# Redesigning a minibinder against TsaE

An exposed β-strand poses a two-part chemical problem. Its backbone amides and carbonyls need hydrogen-bond partners, while the side chains around it mix oily, aromatic and charged groups that shed water at very different costs. Such a site lies on the tRNA threonylcarbamoyladenosine biosynthesis protein TsaE from Desulfobulbaceae bacterium A2, the target here of a 65-residue minibinder. All structures and binding effects described were predicted by computation, not measured in a laboratory.

Target sequence: MSTFSLPDPDRTQAWGMRLGAMLRAGDCLLLTGGLGAGKTTLTQAIALGLGLPADVPVTSPSFSLLHQYPGGRLPLAHLDLYRLSGPADVESSGLLEYLAPGDEVVVVEWPDRLGPYMPPDCLEIVLDIPRGGQGRTVTLVPHGSGWQERLLFVSSLLP

Starting binder: MSRDEPLVINSRLLRAQGFRSIREVYRALREAGLIPQLTVRGDQPVSPEQERRIRELARAYAASR

Co-folded model of the target and the binder:
Amino acid sequence: MSTFSLPDPDRTQAWGMRLGAMLRAGDCLLLTGGLGAGKTTLTQAIALGLGLPADVPVTSPSFSLLHQYPGGRLPLAHLDLYRLSGPADVESSGLLEYLAPGDEVVVVEWPDRLGPYMPPDCLEIVLDIPRGGQGRTVTLVPHGSGWQERLLFVSSLLP
Amino acid sequence: MSRDEPLVINSRLLRAQGFRSIREVYRALREAGLIPQLTVRGDQPVSPEQERRIRELARAYAASR
């Protein structure tokens, strides 16, 4: 577990791009944080680090559950579970397959909706707004031995 | 099928066309040489054009098996 600060959006973009550059097929990232915590901004930075063109809009789905983007080093599957009520909705949507490793990098916003379906091998990224309201506090929570070993490297990507 | 236009599907439509999963739809797109953005909607309907696109994809995928 590691905690650090990203003082502004440029630092969030730089860190997210470096993270995206090191991701592997089958990697799953869980983004936890309230509305406005920067989850979608970080997802766009990760997409840039994967090599998606900067003009491709990476947006939180409004009425969609999944956007999958080609064009980078690996496909990016961006799930947003905000509108789902819980695990039964996740199962009925057909999204459970994305919680097992595949050919993609998977980024999940609002992962608390997964309940018992949380992947055993994933990196949880917790974004908080510190008191005083400036920047973000980032906590990295590795799940599974592979991510525990990678955590030090991920922490060293600080701009 | 247009490579630049996102393919938009929902779970009911993909099953109706004989796909078992979203990843199978993506595999079919890759085998057809088509790599569009893929969007999955929940219960929301898709346009008749999107229905035609997934049906054509399903036919091509079945023929390649």
């Amino acid at each position: 577990m590691s905690t650090f600060s990203l003082p502004d959006p440029d630092r969030t973009q730089a860190w997210g791009m470096r993270l995206g550059a090191m991701l592997r097929a089958g990697d799953c990232l869980l983004l936890t944080g309230g509305l406005g915590a920067g989850k979608t901004t970080l997802t766009q930075a990760i997409a840039l680090g994967l090599g998606l063109p900067a003009d491709v809009p990476v947006t939180s789905p409004s009425f969609s559950l999944l956007h999958q983007y080609p064009g980078g080093r690996l496909p990016l599957a961006h799930l947003d579970l905000y509108r789902l009520s819980g695990p039964a909705d996740v199962e009925s949507s057909g999204l459970l397959e994305y919680l097992a490793p595949g050919d993609e990098v998977v980024v999940v916003e609002w992962p608390d909706r997964l309940g018992p379906y949380m992947p055993p091998d994933c990196l949880e990224i917790v974004l908080d707004i510190p008191r005083g309201g400036q920047g973000r506090t980032v906590t990295l929570v590795p799940h599974g031995s592979g991510w525990q070993e990678r955590l030090l490297f991920v922490s060293s990507l600080l701009p | 099928m247009s490579r630049d236009e996102p393919l938009v599907i929902n779970s009911r439509l993909l099953r109706a066309q004989g796909f078992r999963s979203i990843r199978e739809v993506y595999r079919a797109l890759r085998e057809a040489g088509l790599i569009p953005q893929l969007t999955v909607r929940g219960d929301q309907p898709v346009s008749p054009e999107q229905e035609r696109r997934i049906r054509e994809l399903a036919r091509a995928y079945a023929a390649s098996r």

In the starting model, the binder's second strand paired with the target's strand, L38 bonding backbone to backbone with target Q68, and V40 with target L65 and L66. From the binder's second helix, I22 and R23 engaged the region around target E97 and Y98, while Y26 rested against target Q68 and P75.

Each mutant was built from, and compared with, the best design so far, called the baseline. Below, residues numbered up to 41 belong to the binder, and those from 63 upward to the target.

## S21T and Q37E

Combining the loop substitutions S21T and Q37E sharply decreased predicted affinity. S21 had grazed target E97 and Q37 had lain against target Y69, but the mutant could not be placed reliably on the target. Either the added branch or the new negative charge could have been responsible.

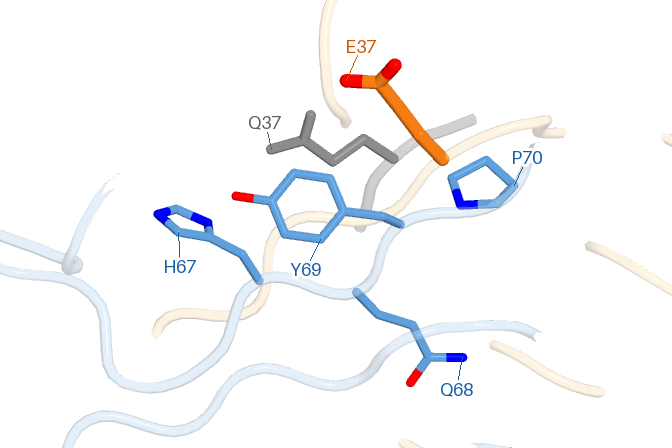
Q37E, laid onto the earlier pose, is shown near target H67, Q68, Y69 and P70, with the old side chain gray, the new one orange and target residues blue. These views use one predicted model apiece and draw its polar contacts as dashes; the text follows the consensus of the predictions, so the two can differ.

## R30L and Q37N

With R30L in the second helix and Q37N in the loop, the binder was far less likely to bind, by the model. The shorter amide at 37 traded contact with target Y69 for a hydrogen bond to H67 and packing against P70, which binder P36 now also met. Leucine at 30 gave up arginine's faint contact with the acidic target D103. The two effects could not be separated.

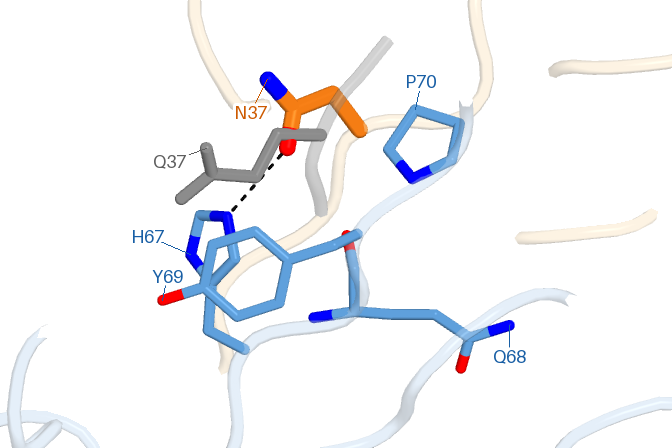
Q37N is shown beside target H67, Q68, Y69 and P70.

## L38Y

The strand substitution L38Y caused a large decrease in predicted affinity. Leucine's backbone had paired with target Q68, whereas the mutant had no dependable bound arrangement. Tyrosine offers the same backbone groups, so its bulkier ring may have fitted poorly beside the paired strands.

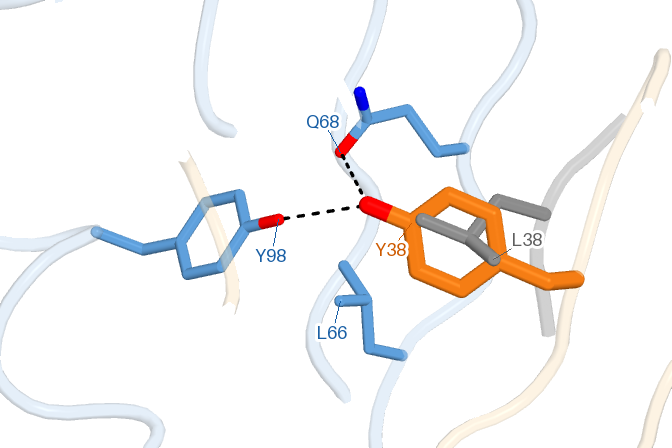
L38Y is shown with target L66, Q68 and Y98.

## T39F

Predicted affinity fell steeply with T39F, one step along the strand. Threonine had both hydrogen-bonded to and packed against target H67; phenylalanine kept only the packing. Binder R41 gained contact with target S64, but S11 lost its bond to the target S93 backbone and Y26 left P75. These distant losses suggested that the large ring shifted the binder.

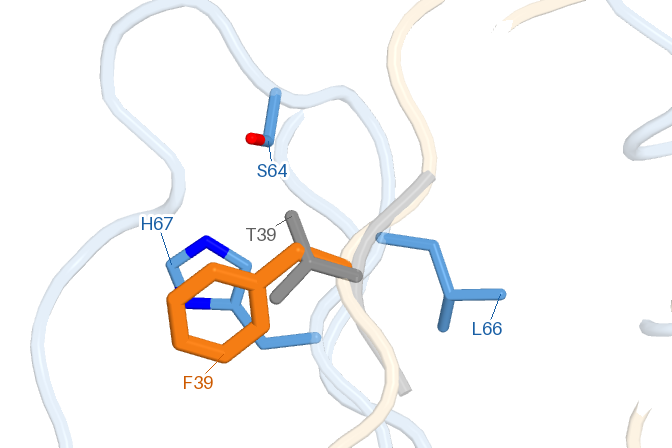
T39F is shown with target S64, L66 and H67.

## T39V

The T39V mutant was more likely to bind, by the model, and became the baseline. Valine also gave up the hydrogen bond to target H67 while keeping the packing, so that bond was evidently dispensable. Unlike phenylalanine, valine preserves threonine's compact, β-branched shape, which suits a strand, and it presents a methyl group in place of the hydroxyl.

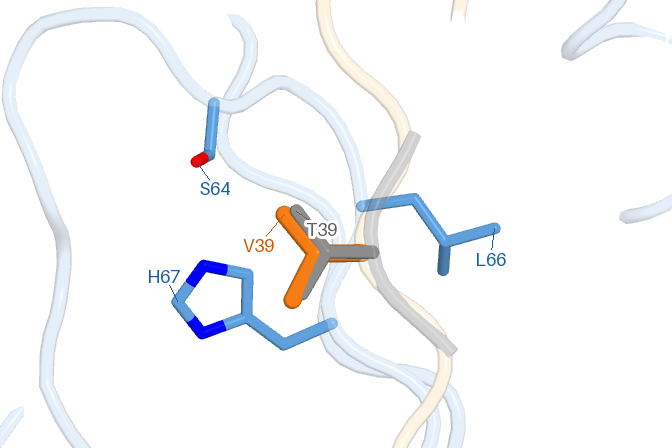
T39V is shown with target S64, L66 and H67.

## L38A

Trimming the strand residue with L38A left the binder much less likely to bind, by the model. No trustworthy complex emerged, although alanine could in principle make the same backbone bonds to target Q68. With both larger and smaller replacements disfavored, leucine appeared to supply the volume needed to hold this strand in position.

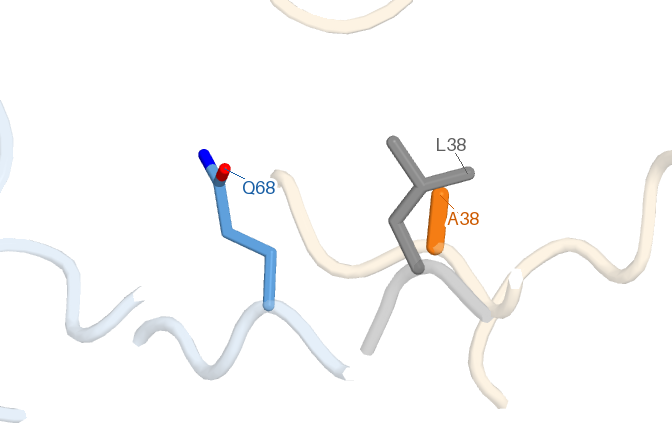
L38A, laid onto the earlier pose, is shown near target Q68.

## M1H

At the binder's N-terminus, M1H greatly decreased predicted affinity. Neither residue made a lasting contact with the target, yet S11 lost its bond to target S93 and I22 its packing against target L66. The contacts did not reveal how so remote a substitution acted.

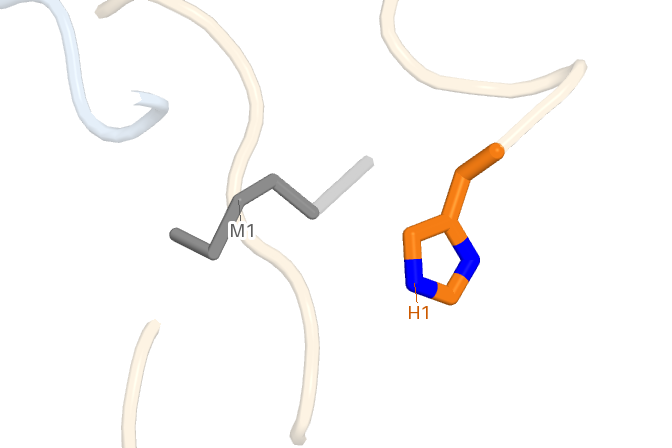
M1H is shown with the old binder laid onto the new pose and no target residue near enough to draw.

## R41I

Predicted affinity increased with R41I, in the loop just beyond the strand, and this substitution joined T39V in the baseline. Arginine had only brushed target F63, S64 and L65, whereas isoleucine packed against S64. Meanwhile, binder S11 exchanged its hydrogen bond to target S93 for packing. A compact nonpolar group probably settled here more readily than a long, flexible, charged one.

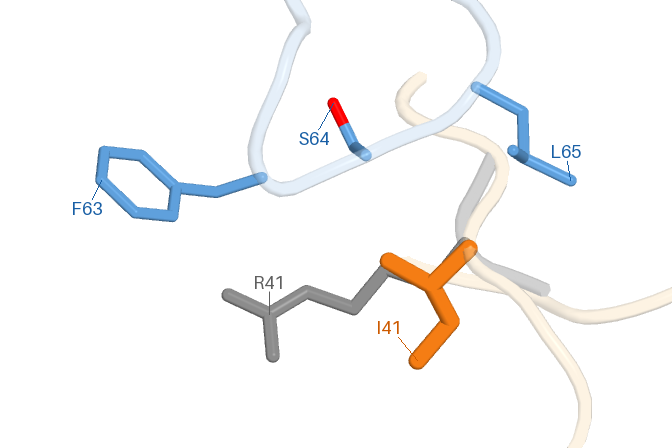
R41I is shown with target F63, S64 and L65.

## R3M

R3M, in the N-terminal loop, left predicted affinity essentially unchanged and was not kept. Neither side chain held a contact with the target, consistent with this charge contributing little.

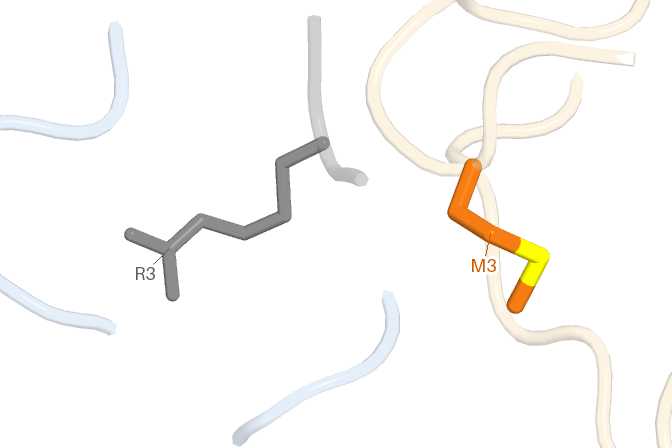
R3M is shown with the old binder laid onto the new pose and no target residue within drawing range.

## I22L

The I22L mutant, altered in the second helix, was far less likely to bind, by the model. Leucine retained the backbone bond to target E97 and the packing against Y98, but lost contact with L66. Binder S11 also lost its packing on target S93, and S21 a hydrogen bond it had by then formed with E97. Because the two side chains are isomers, the position of the branch seemed to matter more than hydrophobicity alone.

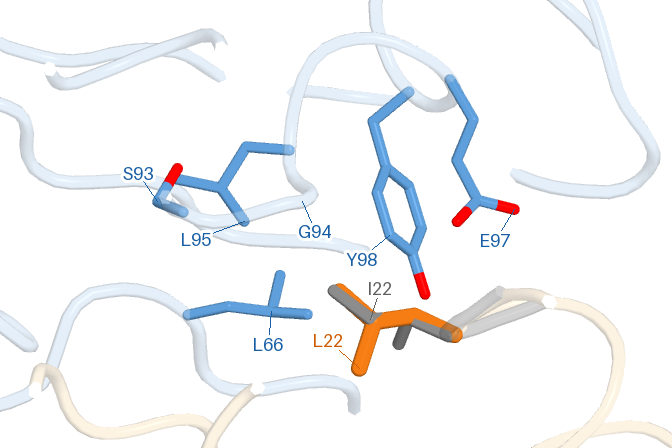
I22L is shown among target L66, S93, G94, L95, E97 and Y98.

## R23M and L38D

Together, R23M in the helix and L38D in the strand produced a large drop in predicted affinity, and no convincing complex. R23 had formed a salt bridge with target E104, hydrogen-bonded to the backbones of E97 and A100, and packed against E97 and Y98. Methionine lacks the charged group behind those side-chain bonds, while aspartate put a charge at the already sensitive position 38. Either could have sufficed.

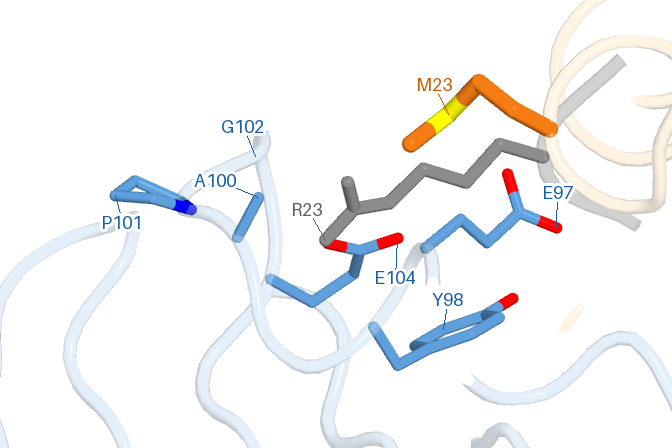
R23M, laid onto the earlier pose, is shown near target E97, Y98, A100, P101, G102 and E104.

## R23H and Y26L

The helix double mutant R23H and Y26L was much less likely to bind, by the model, and its placement was uncertain. Histidine is shorter than arginine and mostly neutral, a poor match for target E104. Leucine lacks the ring that had lain against target Q68 and P75. Their individual costs remained unknown.

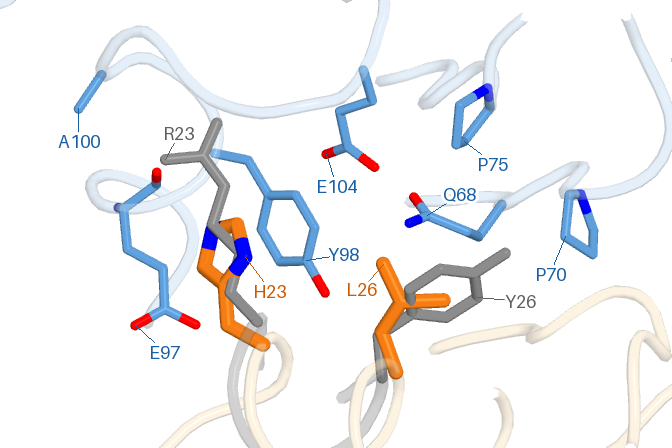
R23H and Y26L are shown with target Q68, P70, P75, E97, Y98, A100 and E104.

## P36I

Predicted affinity decreased with the loop substitution P36I. Proline had only skimmed target Q68 and P70, and isoleucine packed more fully against P70. However, binder S11 lost contact with target S93, and Y26 with P75. Accommodating the larger hydrophobic group may have cost more elsewhere than it gained locally.

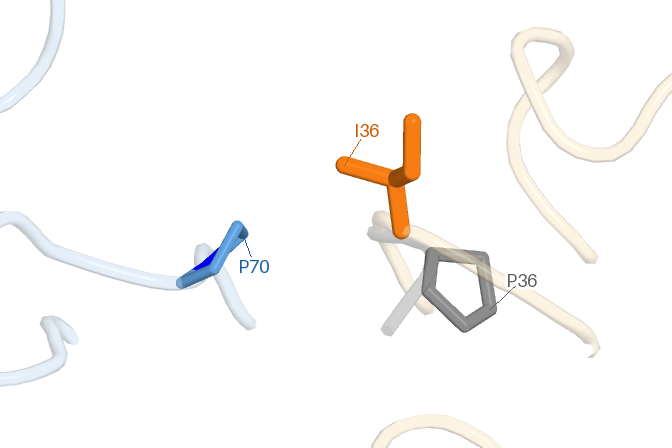
P36I is shown beside target P70.

## R23E and P36L

Pairing R23E in the helix with P36L in the loop decreased predicted affinity drastically, leaving no reliable binding geometry. Glutamate would be expected to repel target E97 and E104, where arginine had been complementary. Leucine also added bulk near target P70, so charge reversal could not be blamed alone.

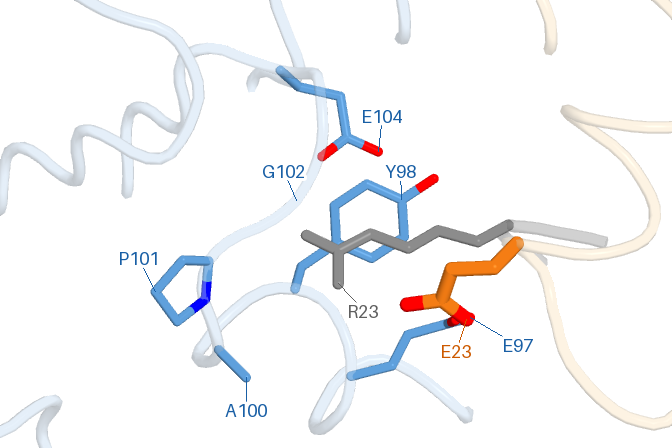
R23E, laid onto the earlier pose, is shown near target E97, Y98, A100, P101, G102 and E104.

## Y26Q

Y26Q, in the second helix, made the binder far less likely to bind, by the model. Glutamine still packed against target Q68 and added hydrogen bonds to Q68 and Y98, but lost P75. Elsewhere, binder S11 regained its bond to target S93 while S21 lost its bond to E97. The new polar contacts apparently could not replace a broad aromatic surface.

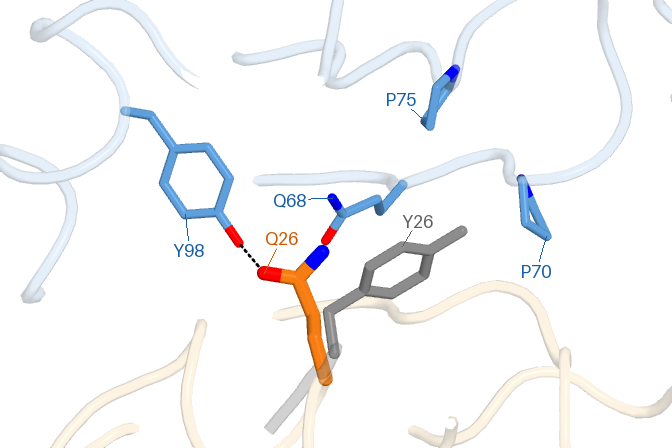
Y26Q is shown with target Q68, P70, P75 and Y98.

## I35N and P36T

The adjacent loop substitutions I35N and P36T increased predicted affinity, and both were kept. Local contacts scarcely changed: asparagine packed against target P70 as isoleucine had, and threonine, like proline, only grazed Q68 and P70. Binder S11 recovered its hydrogen bond to the target S93 backbone. Polar side chains may have suited this loop, but the contacts gave no clear explanation, and neither substitution could be credited alone.

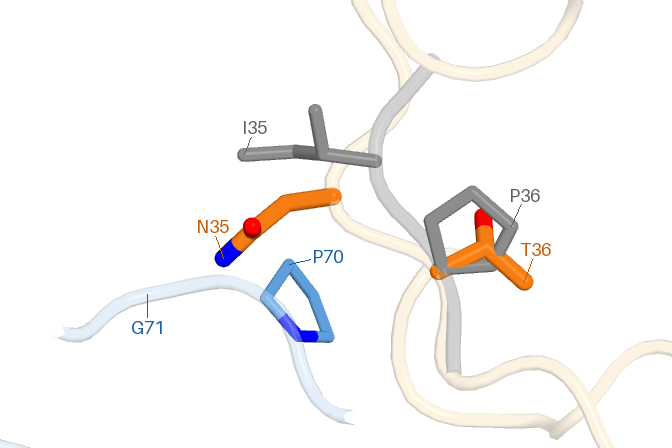
I35N and P36T are shown with target P70 and G71.

## The resulting design

The best design carried I35N, P36T, T39V and R41I. It was far more likely to bind than the starting design, by the model, and its interface was predicted with confidence.

Final binder: MSRDEPLVINSRLLRAQGFRSIREVYRALREAGLNTQLVVIGDQPVSPEQERRIRELARAYAASR

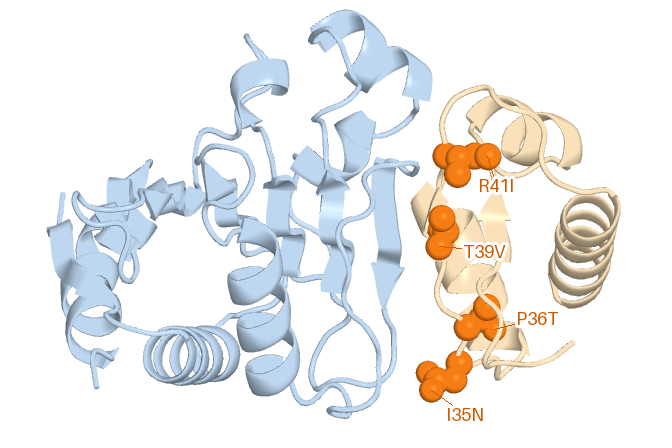
The whole final complex is shown with the target pale blue, the binder pale orange and side chains that differ from the start as orange spheres.

## What the predictions favor at this site

The predictions favor a binder strand that pairs with target L65, L66 and Q68 through the backbones of L38 and V40. Position 38 prefers leucine to larger or smaller residues, 39 a compact β-branched group against target H67, and 41 a nonpolar one against S64. In the preceding loop, the polar pair N35 and T36 suits the region near target P70, and Q37 contacts H67 and Y69.

In the helix, the models favor isoleucine at 22 against target L66, G94 and Y98, and an aromatic ring at 26 across Q68, P70 and P75. Arginine at 23 complements target E97, A100 and E104, although it was never replaced on its own. Binder S11 and S21 add hydrogen bonds to target S93 and E97.

Changes to avoid include bulk at 39, large hydrophobic groups at 36, altered branching at 22, loss of the ring at 26 and, probably, loss of positive charge at 23. Added hydrogen bonds did not make up for lost packing in these predictions, and even the distant N-terminal residue could not be assumed free to vary.